# Side-chain swaps in a minibinder against a RepL domain protein

The target was the plasmid replication protein RepL domain-containing protein from Candidatus Diapherotrites.

Target sequence: MSELPESSLIRKTFTIRTMDLPPNVKLTRRSMLRWFALAFGLISEKESRTTVLDVLDALFYLNLSKNSNPTVSEIQSYIKKKHSKNISEKLLHYHLNRMKETDLLIRKNQMYLFNPAPLAERDDLKASFNHYITKNISSTLTHLEEVFFELASSYKK

Starting binder: GYEDLLEYLKDAEIQITYLRSKDPDPEDFEEVERLYNTAKRFFNRAIRENGGISMTEEDYEEFSRLIDEAFDAIWSAAARVYIRERRRRQ

A model of the two together, with the target as the first chain:
Amino acid sequence: MSELPESSLIRKTFTIRTMDLPPNVKLTRRSMLRWFALAFGLISEKESRTTVLDVLDALFYLNLSKNSNPTVSEIQSYIKKKHSKNISEKLLHYHLNRMKETDLLIRKNQMYLFNPAPLAERDDLKASFNHYITKNISSTLTHLEEVFFELASSYKK
Amino acid sequence: GYEDLLEYLKDAEIQITYLRSKDPDPEDFEEVERLYNTAKRFFNRAIRENGGISMTEEDYEEFSRLIDEAFDAIWSAAARVYIRERRRRQ
């Protein structure tokens, strides 16, 4: 089966779930990690595994609290030390690659860091999220609305 | 160290305090308390059996499983409270 030719127009695929934000979510880091991972499509609602949360915790901590760009081995070591879990390289690469597909995470010289927005500081993750996620989604929603309106207009003629 | 694992207990306690203040479904809250107390008792016993200094790797893994179950119950109870309160305002 050949792929649809218009598939070449796909730049990225985002998974975003529209979710309520109950007040308790922001009370603790663990609840925020869990909410964020589900809302941003890093886990499915059918998964009970929390390994992706440990990977997110490692990335946030090592990048922001330690100001470092960890390797896979350093991420594994953090997760073992902090969360008492022996994550395989295969599973870790799986989660890291899914995060890289969002452009929020990049790999440079086998080290992982949050992708800084142009001209922004490395720890300005609000700027990063806006540049790589918010602007892309907003642009796509604008195009979707435009085409939907044109479609509707074409049927009213 | 075991000090990192205390963070899990503290986070759960914060969430339980929140839930208690919101008049949660009694069955939900009972389950939350049961799972939290199970995890807490396990943590305290595991530390005591190692002289109050450390925890074995096997005990770390078991505690992680127990506290994650408590967080699942917390999530479920908190979501139900939120949905209930949203409906009451409509």

All structures and binding effects here were computed, and it would take experiments to confirm them.

## The two ends of helix 3

The first variant swapped Tyr82 to Met, late in the binder's helix 3, where the tyrosine lay against the target's Asp20, Pro22 and Pro23. Predicted affinity fell, so the starting design remained the parent, the best design so far and the basis for the next swap. Methionine still reached Asp20 and Pro22 but missed Pro23. Aromatic rings sit well against prolines, and a thin, flexible chain probably covered this patch less well.

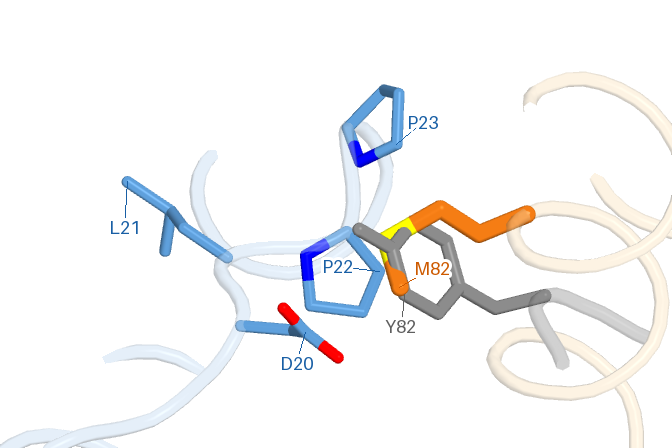
Tyr82 to Met near Asp20, Pro22 and Pro23, with the old side chain in gray, the new one in orange and target residues in blue. Each close-up shows one of several predicted models, with close polar atoms joined by dashes; the text follows the consensus of the predictions, so the two can differ.

Toward the other end of that helix, binder Tyr60 rested on the target's Ser84. Swapping Tyr60 to Ala was predicted to be helpful, and this variant became the parent. Alanine kept the Ser84 contact, while binder Ser64 gained a hydrogen bond to target Lys85 and binder Gly1 made a backbone hydrogen bond with target Lys81. The ring may have been more bulk than this target loop could comfortably accommodate.

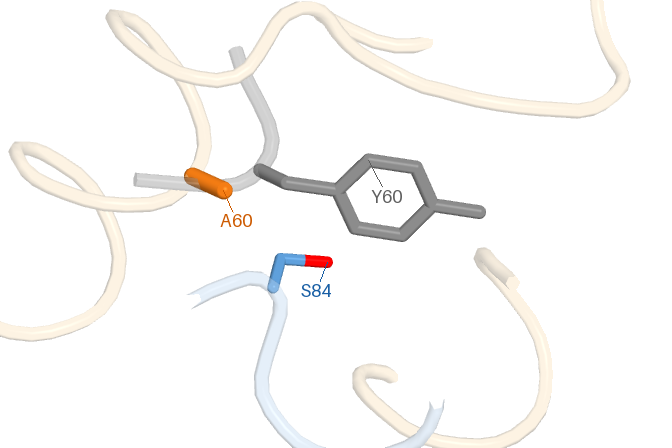
Tyr60 to Ala beside the target's Ser84.

## Around the target's His83 and Asn24

Next came a pair of swaps, Tyr8 to Lys in helix 1 and Ala78 to Asn in helix 3. The tyrosine had leaned on target Arg30 and hydrogen-bonded to His83, while the alanine only grazed target Asn24. The pair was computed to be favorable, and both were carried forward. Lys8 kept the His83 bond without the Arg30 contact, Asn78 settled against Asn24, and binder Glu61 gained a salt bridge to target Lys80. Fuller contact with Asn24 may have contributed, but neither swap was tested alone.

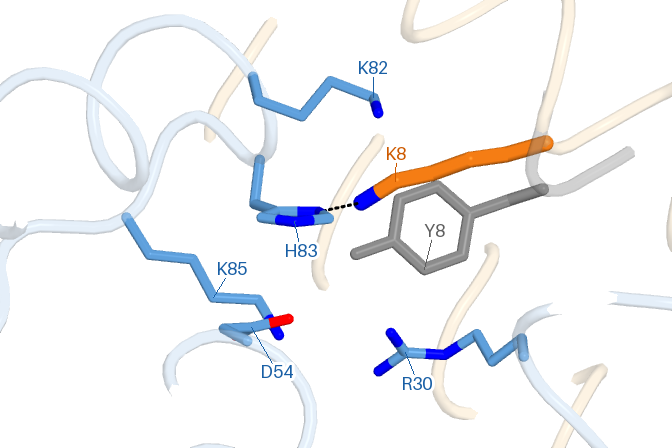
Tyr8 to Lys, with target residues including Arg30 and His83.

In helix 1, binder Gln15 hydrogen-bonded to the target's Asn24, Thr28 and Ser31, including the backbone of Asn24. Shortening Gln15 to Asn was predicted to be harmful, and the parent was kept. Asparagine only brushed target Leu27 and Thr28. It carries the same amide on a chain one carbon shorter, so it probably lacked the reach to engage this surface.

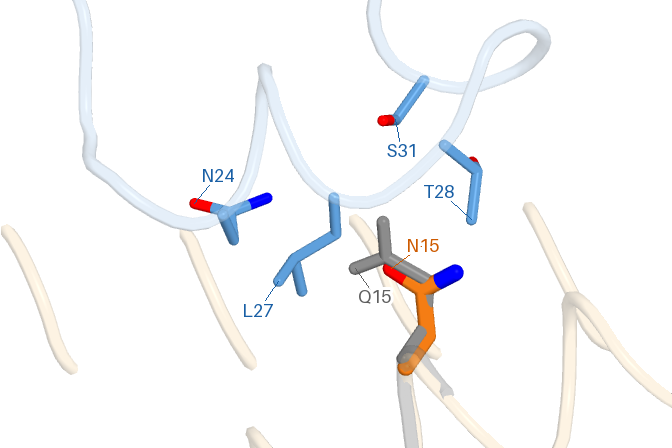
Gln15 to Asn among the target's Asn24, Leu27, Thr28 and Ser31.

Another variant combined Gln15 to Leu with Tyr82 to Lys, replacing both that hydrogen-bonding glutamine and the ring over target Asp20, Pro22 and Pro23. Predicted affinity fell sharply, and the pair was dropped. Leu15 traded the hydrogen bonds for packing against target Leu27 and Thr28, while Lys82 touched Asp20 but neither proline. This variant alone could not show which change cost more.

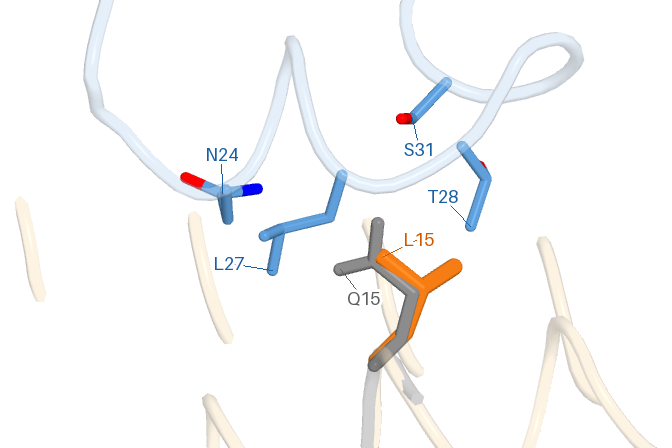
Gln15 to Leu, from the paired swap, near the target's Asn24, Leu27, Thr28 and Ser31.

## The lysine-rich stretch around the target's Ser84

Back in helix 3, the parent's Ala60 now made only glancing contact with target Ser84. Changing Ala60 to Asn was computed to be unfavorable, so alanine stayed. Asparagine packed against Ser84 and hydrogen-bonded to it, but binder Glu57 lost its packing on target Lys80, and binder Glu61 lost its links to target Lys80 and Asn86. The new bond apparently came at the neighbors' expense. Together with the tyrosine result, this suggested that a small residue fitted best here.

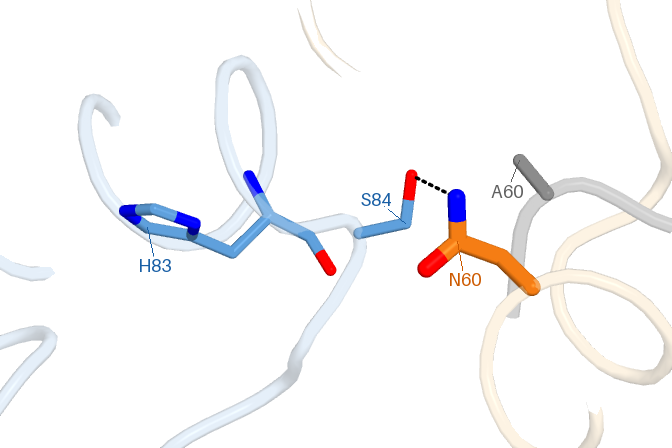
Ala60 to Asn next to the target's His83 and Ser84.

Leu5, in the binder's helix 1, sat at the fringe of the interface, just within reach of target Lys82 and Ser84. With the swap of Leu5 to Glu, predicted affinity rose, and the variant became the new parent. Glutamate itself only skimmed Ser84. Binder Glu61 gained packing on that serine, but other contacts disappeared, including that of binder Phe71 with target Arg30. The contacts did not explain the gain, though an acid may suit the nearby target lysines better than a hydrophobic group does.

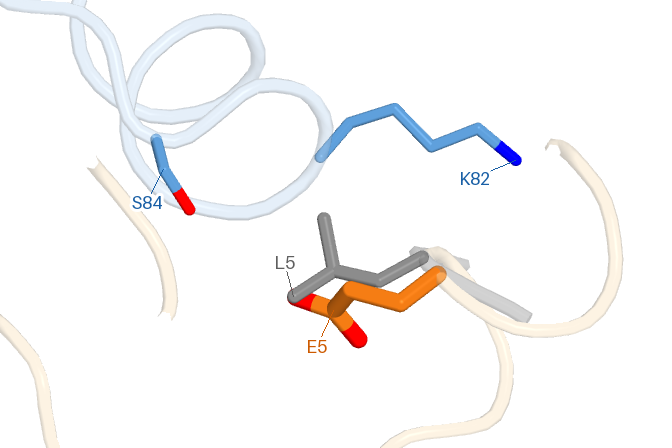
Leu5 to Glu near the target's Lys82 and Ser84.

Close by, binder Glu7 formed a salt bridge with target Lys82. Trimming Glu7 to Asp was predicted to be harmless but offered no advantage, and the parent stood. Aspartate made no lasting contact with the target, while binder Asp68 gained a hydrogen bond to target Thr50 and binder Phe71 returned to target Arg30. Perhaps the bridge was worth little, or those gains offset its loss.

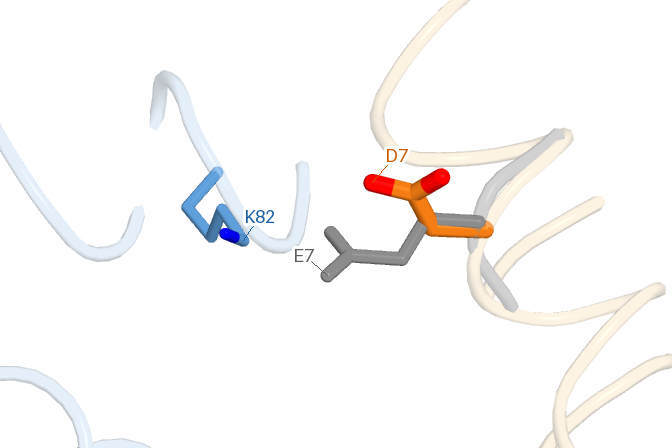
Glu7 to Asp beside the target's Lys82.

## Along the face of helix 1

The following variant joined Asp4 to Asn with Asp11 to Lys. In the parent, Asp4 packed against target Lys82 and formed a salt bridge with it, and Asp11 lay on target Thr28. The combination was computed to be strongly unfavorable and was set aside. The binder could no longer be placed reliably on the target, leaving no new contacts to interpret. Removing two acids and adding a base plausibly worked against a site rich in lysine and arginine, although the swaps' separate effects were unknown.

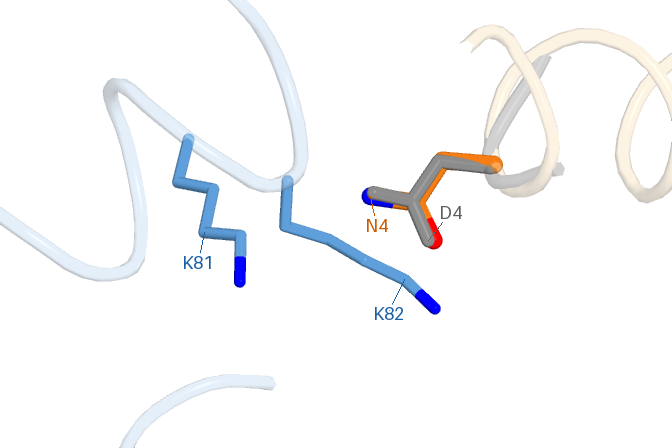
Asp4 to Asn near the target's Lys81 and Lys82, with the variant laid onto the parent's pose.

Gln15 to Leu then returned by itself, again replacing the amide that bonded to target Asn24, Thr28 and Ser31. Predicted affinity held about level, and glutamine was retained. Leucine nestled against target Leu27 and Thr28, so hydrophobic packing seemed able to stand in for the hydrogen bonds, whereas asparagine had supplied little of either. This also cast suspicion on Lys82 in the binder's earlier double swap, although the parent had since changed.

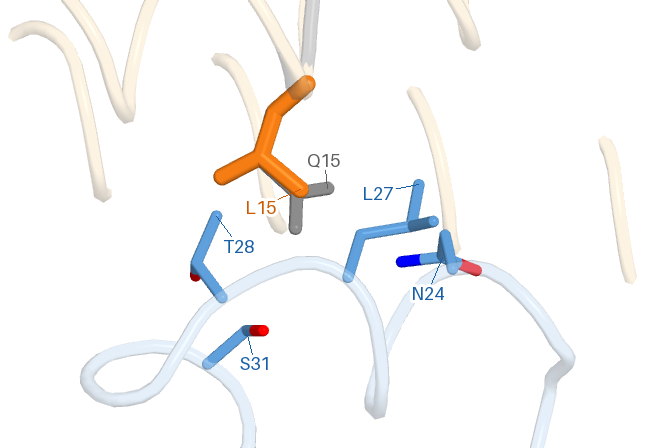
Gln15 to Leu as a single swap, with the target's Asn24, Leu27, Thr28 and Ser31.

Swapping Glu7 to Arg reversed the charge of a binder residue that paired with target Lys82. This was predicted to be harmful, and it was not adopted. Arginine found no stable partner on the target. Since aspartate had lost the same bridge at no apparent cost, the likelier problem was positive charge near the target's lysines.

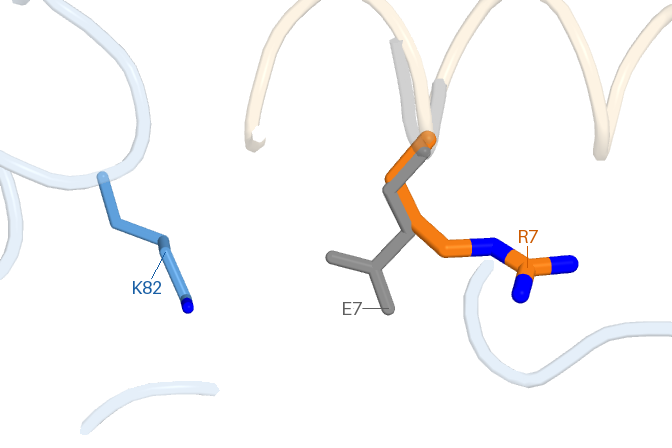
Glu7 to Arg beside the target's Lys82.

Asp11 to Lys was next paired with Tyr18 to Phe. The aspartate had touched target Thr28, and the tyrosine had rested against target Asn24 and Leu27. Predicted affinity fell steeply, and neither swap was kept. No trustworthy bound arrangement emerged. Lysine at binder position 11 was common to this variant and the one with Asp4 to Asn, which made it a suspect, but loss of the tyrosine hydroxyl could also have mattered.

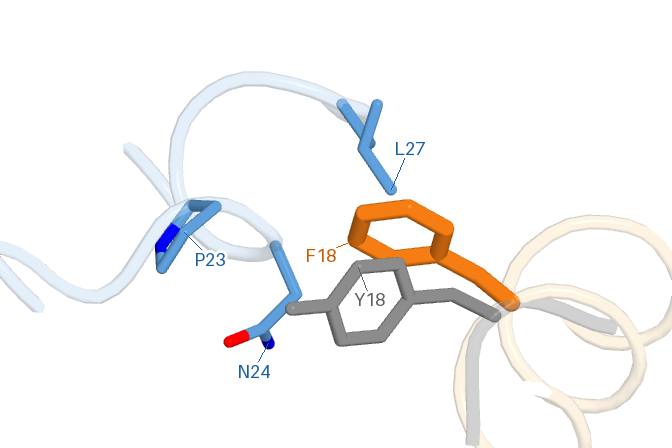
Tyr18 to Phe near the target's Pro23, Asn24 and Leu27, with the variant superimposed on the parent's pose.

A single swap, Asp4 to Met, put a hydrophobic chain in place of another binder acid bridged to target Lys82. It was computed to be unfavorable, and aspartate stayed. Methionine lay along target Lys81 and Lys82, and binder Asp72 picked up a salt bridge to target Arg49. Packing against the lysines was apparently a poor substitute for complementing their charge.

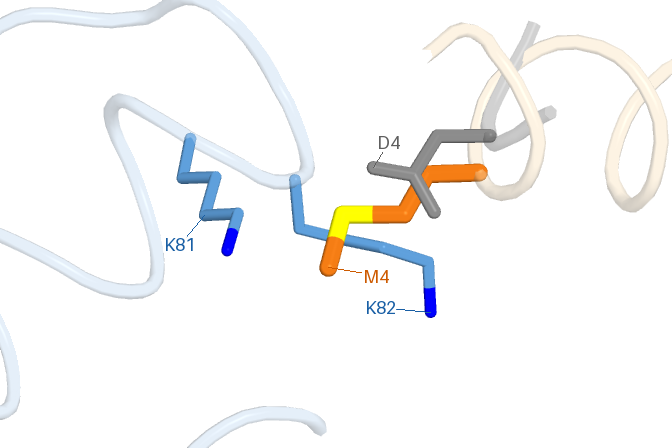
Asp4 to Met alongside the target's Lys81 and Lys82.

## The middle of helix 3

Binder Phe71 had no persistent contact with the target in this parent. Enlarging Phe71 to Trp was predicted to be harmless, with no clear gain, so the parent was unchanged. Tryptophan reached target Thr28 and Arg30, and binder Tyr82 added a hydrogen bond to target Asp20. It was unclear why the extra contacts brought no benefit.

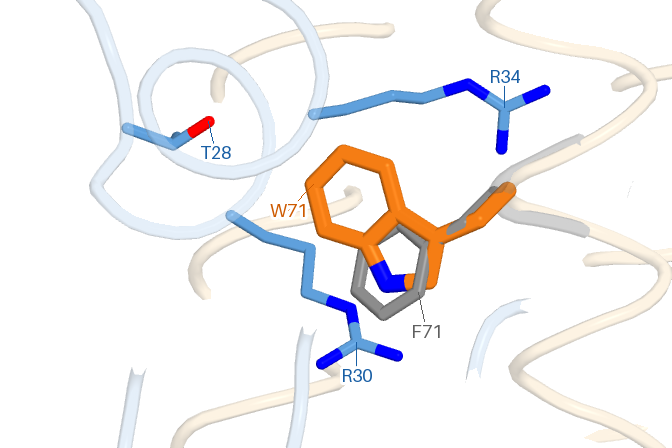
Phe71 to Trp facing the target's Thr28, Arg30 and Arg34.

About two turns earlier, binder Ser64 hydrogen-bonded to the backbone of target His83. On swapping Ser64 to Asp, predicted affinity fell a long way, and serine was kept. Aspartate formed a salt bridge with target Lys85, but the backbone bond was gone and binder Asp68 lost its own bridge to that lysine. The swap seemed merely to relocate a charge pair while giving up a hydroxyl that, unlike a carboxylate, can donate a hydrogen bond.

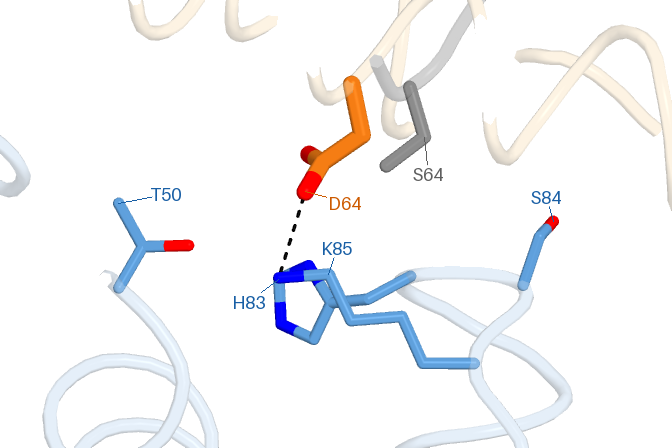
Ser64 to Asp among the target's Thr50, His83, Ser84 and Lys85.

## The patch at the target's Asn24 and Leu27

In helix 1, the swap of Tyr18 to Asn removed the binder ring that covered target Asn24 and Leu27. It was predicted to be very harmful, and tyrosine stayed. The modelled complex was too uncertain to read contacts from. A short polar side chain probably could not replace the broad surface that the ring offered to Leu27.

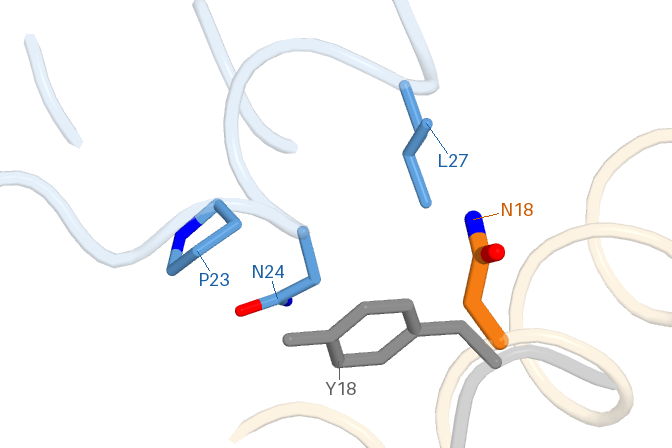
Tyr18 to Asn near the target's Pro23, Asn24 and Leu27, with the variant placed in the parent's pose.

## What the target wants from a binder

The best design overall carried Leu5 to Glu, Tyr8 to Lys, Tyr60 to Ala and Ala78 to Asn. It was computed to be far more favorable than the start, and its interface was modelled with confidence.

Final binder: GYEDELEKLKDAEIQITYLRSKDPDPEDFEEVERLYNTAKRFFNRAIRENGGISMTEEDAEEFSRLIDEAFDAIWSANARVYIRERRRRQ

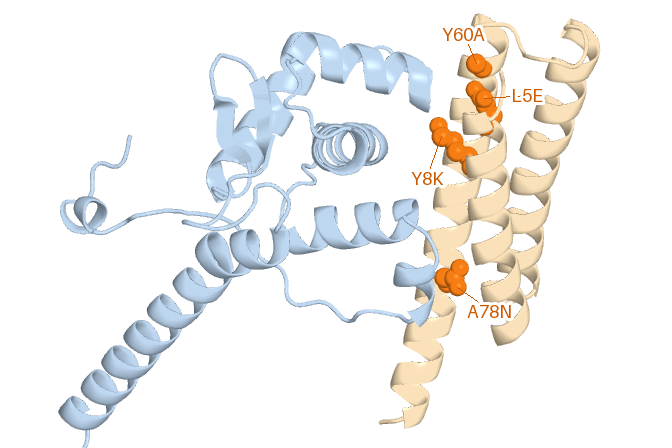
The whole final complex, with the target in pale blue, the binder in pale orange and the side chains that differ from the start as orange spheres.

On the binder's helix 1, the predictions favored acids at positions 4, 5 and 7, near target Lys82, with either glutamate or aspartate serving at 7. Position 15 needed to engage the surface around target Thr28, through glutamine's hydrogen bonds or leucine's packing. At 18, they favored keeping tyrosine against target Asn24 and Leu27.

On helix 3, they favored a small alanine at 60, serine at 64 for the backbone of target His83, and tyrosine at 82 over the target's prolines. Binder Lys8 and Asn78 were supported only as a pair, and position 71 accepted phenylalanine or tryptophan. The modelled interface also included binder Trp75 against target Val25, Ser31, Arg34 and Trp35. Salt bridges joined binder Asp68 to target Arg30 and Lys85, binder Asp72 to target Arg34, and binder Arg86 to target Asp20. Those four binder positions were never varied.

The predictions argued against methionine at binder position 4 or 82, arginine at 7, aspartate at 64, and asparagine at 15, 18 or 60. Lysine at 11 or 82 also looked risky, though each appeared only in paired swaps. More broadly, they favored preserving a working set of contacts over adding a hydrogen bond or salt bridge that displaced its neighbors.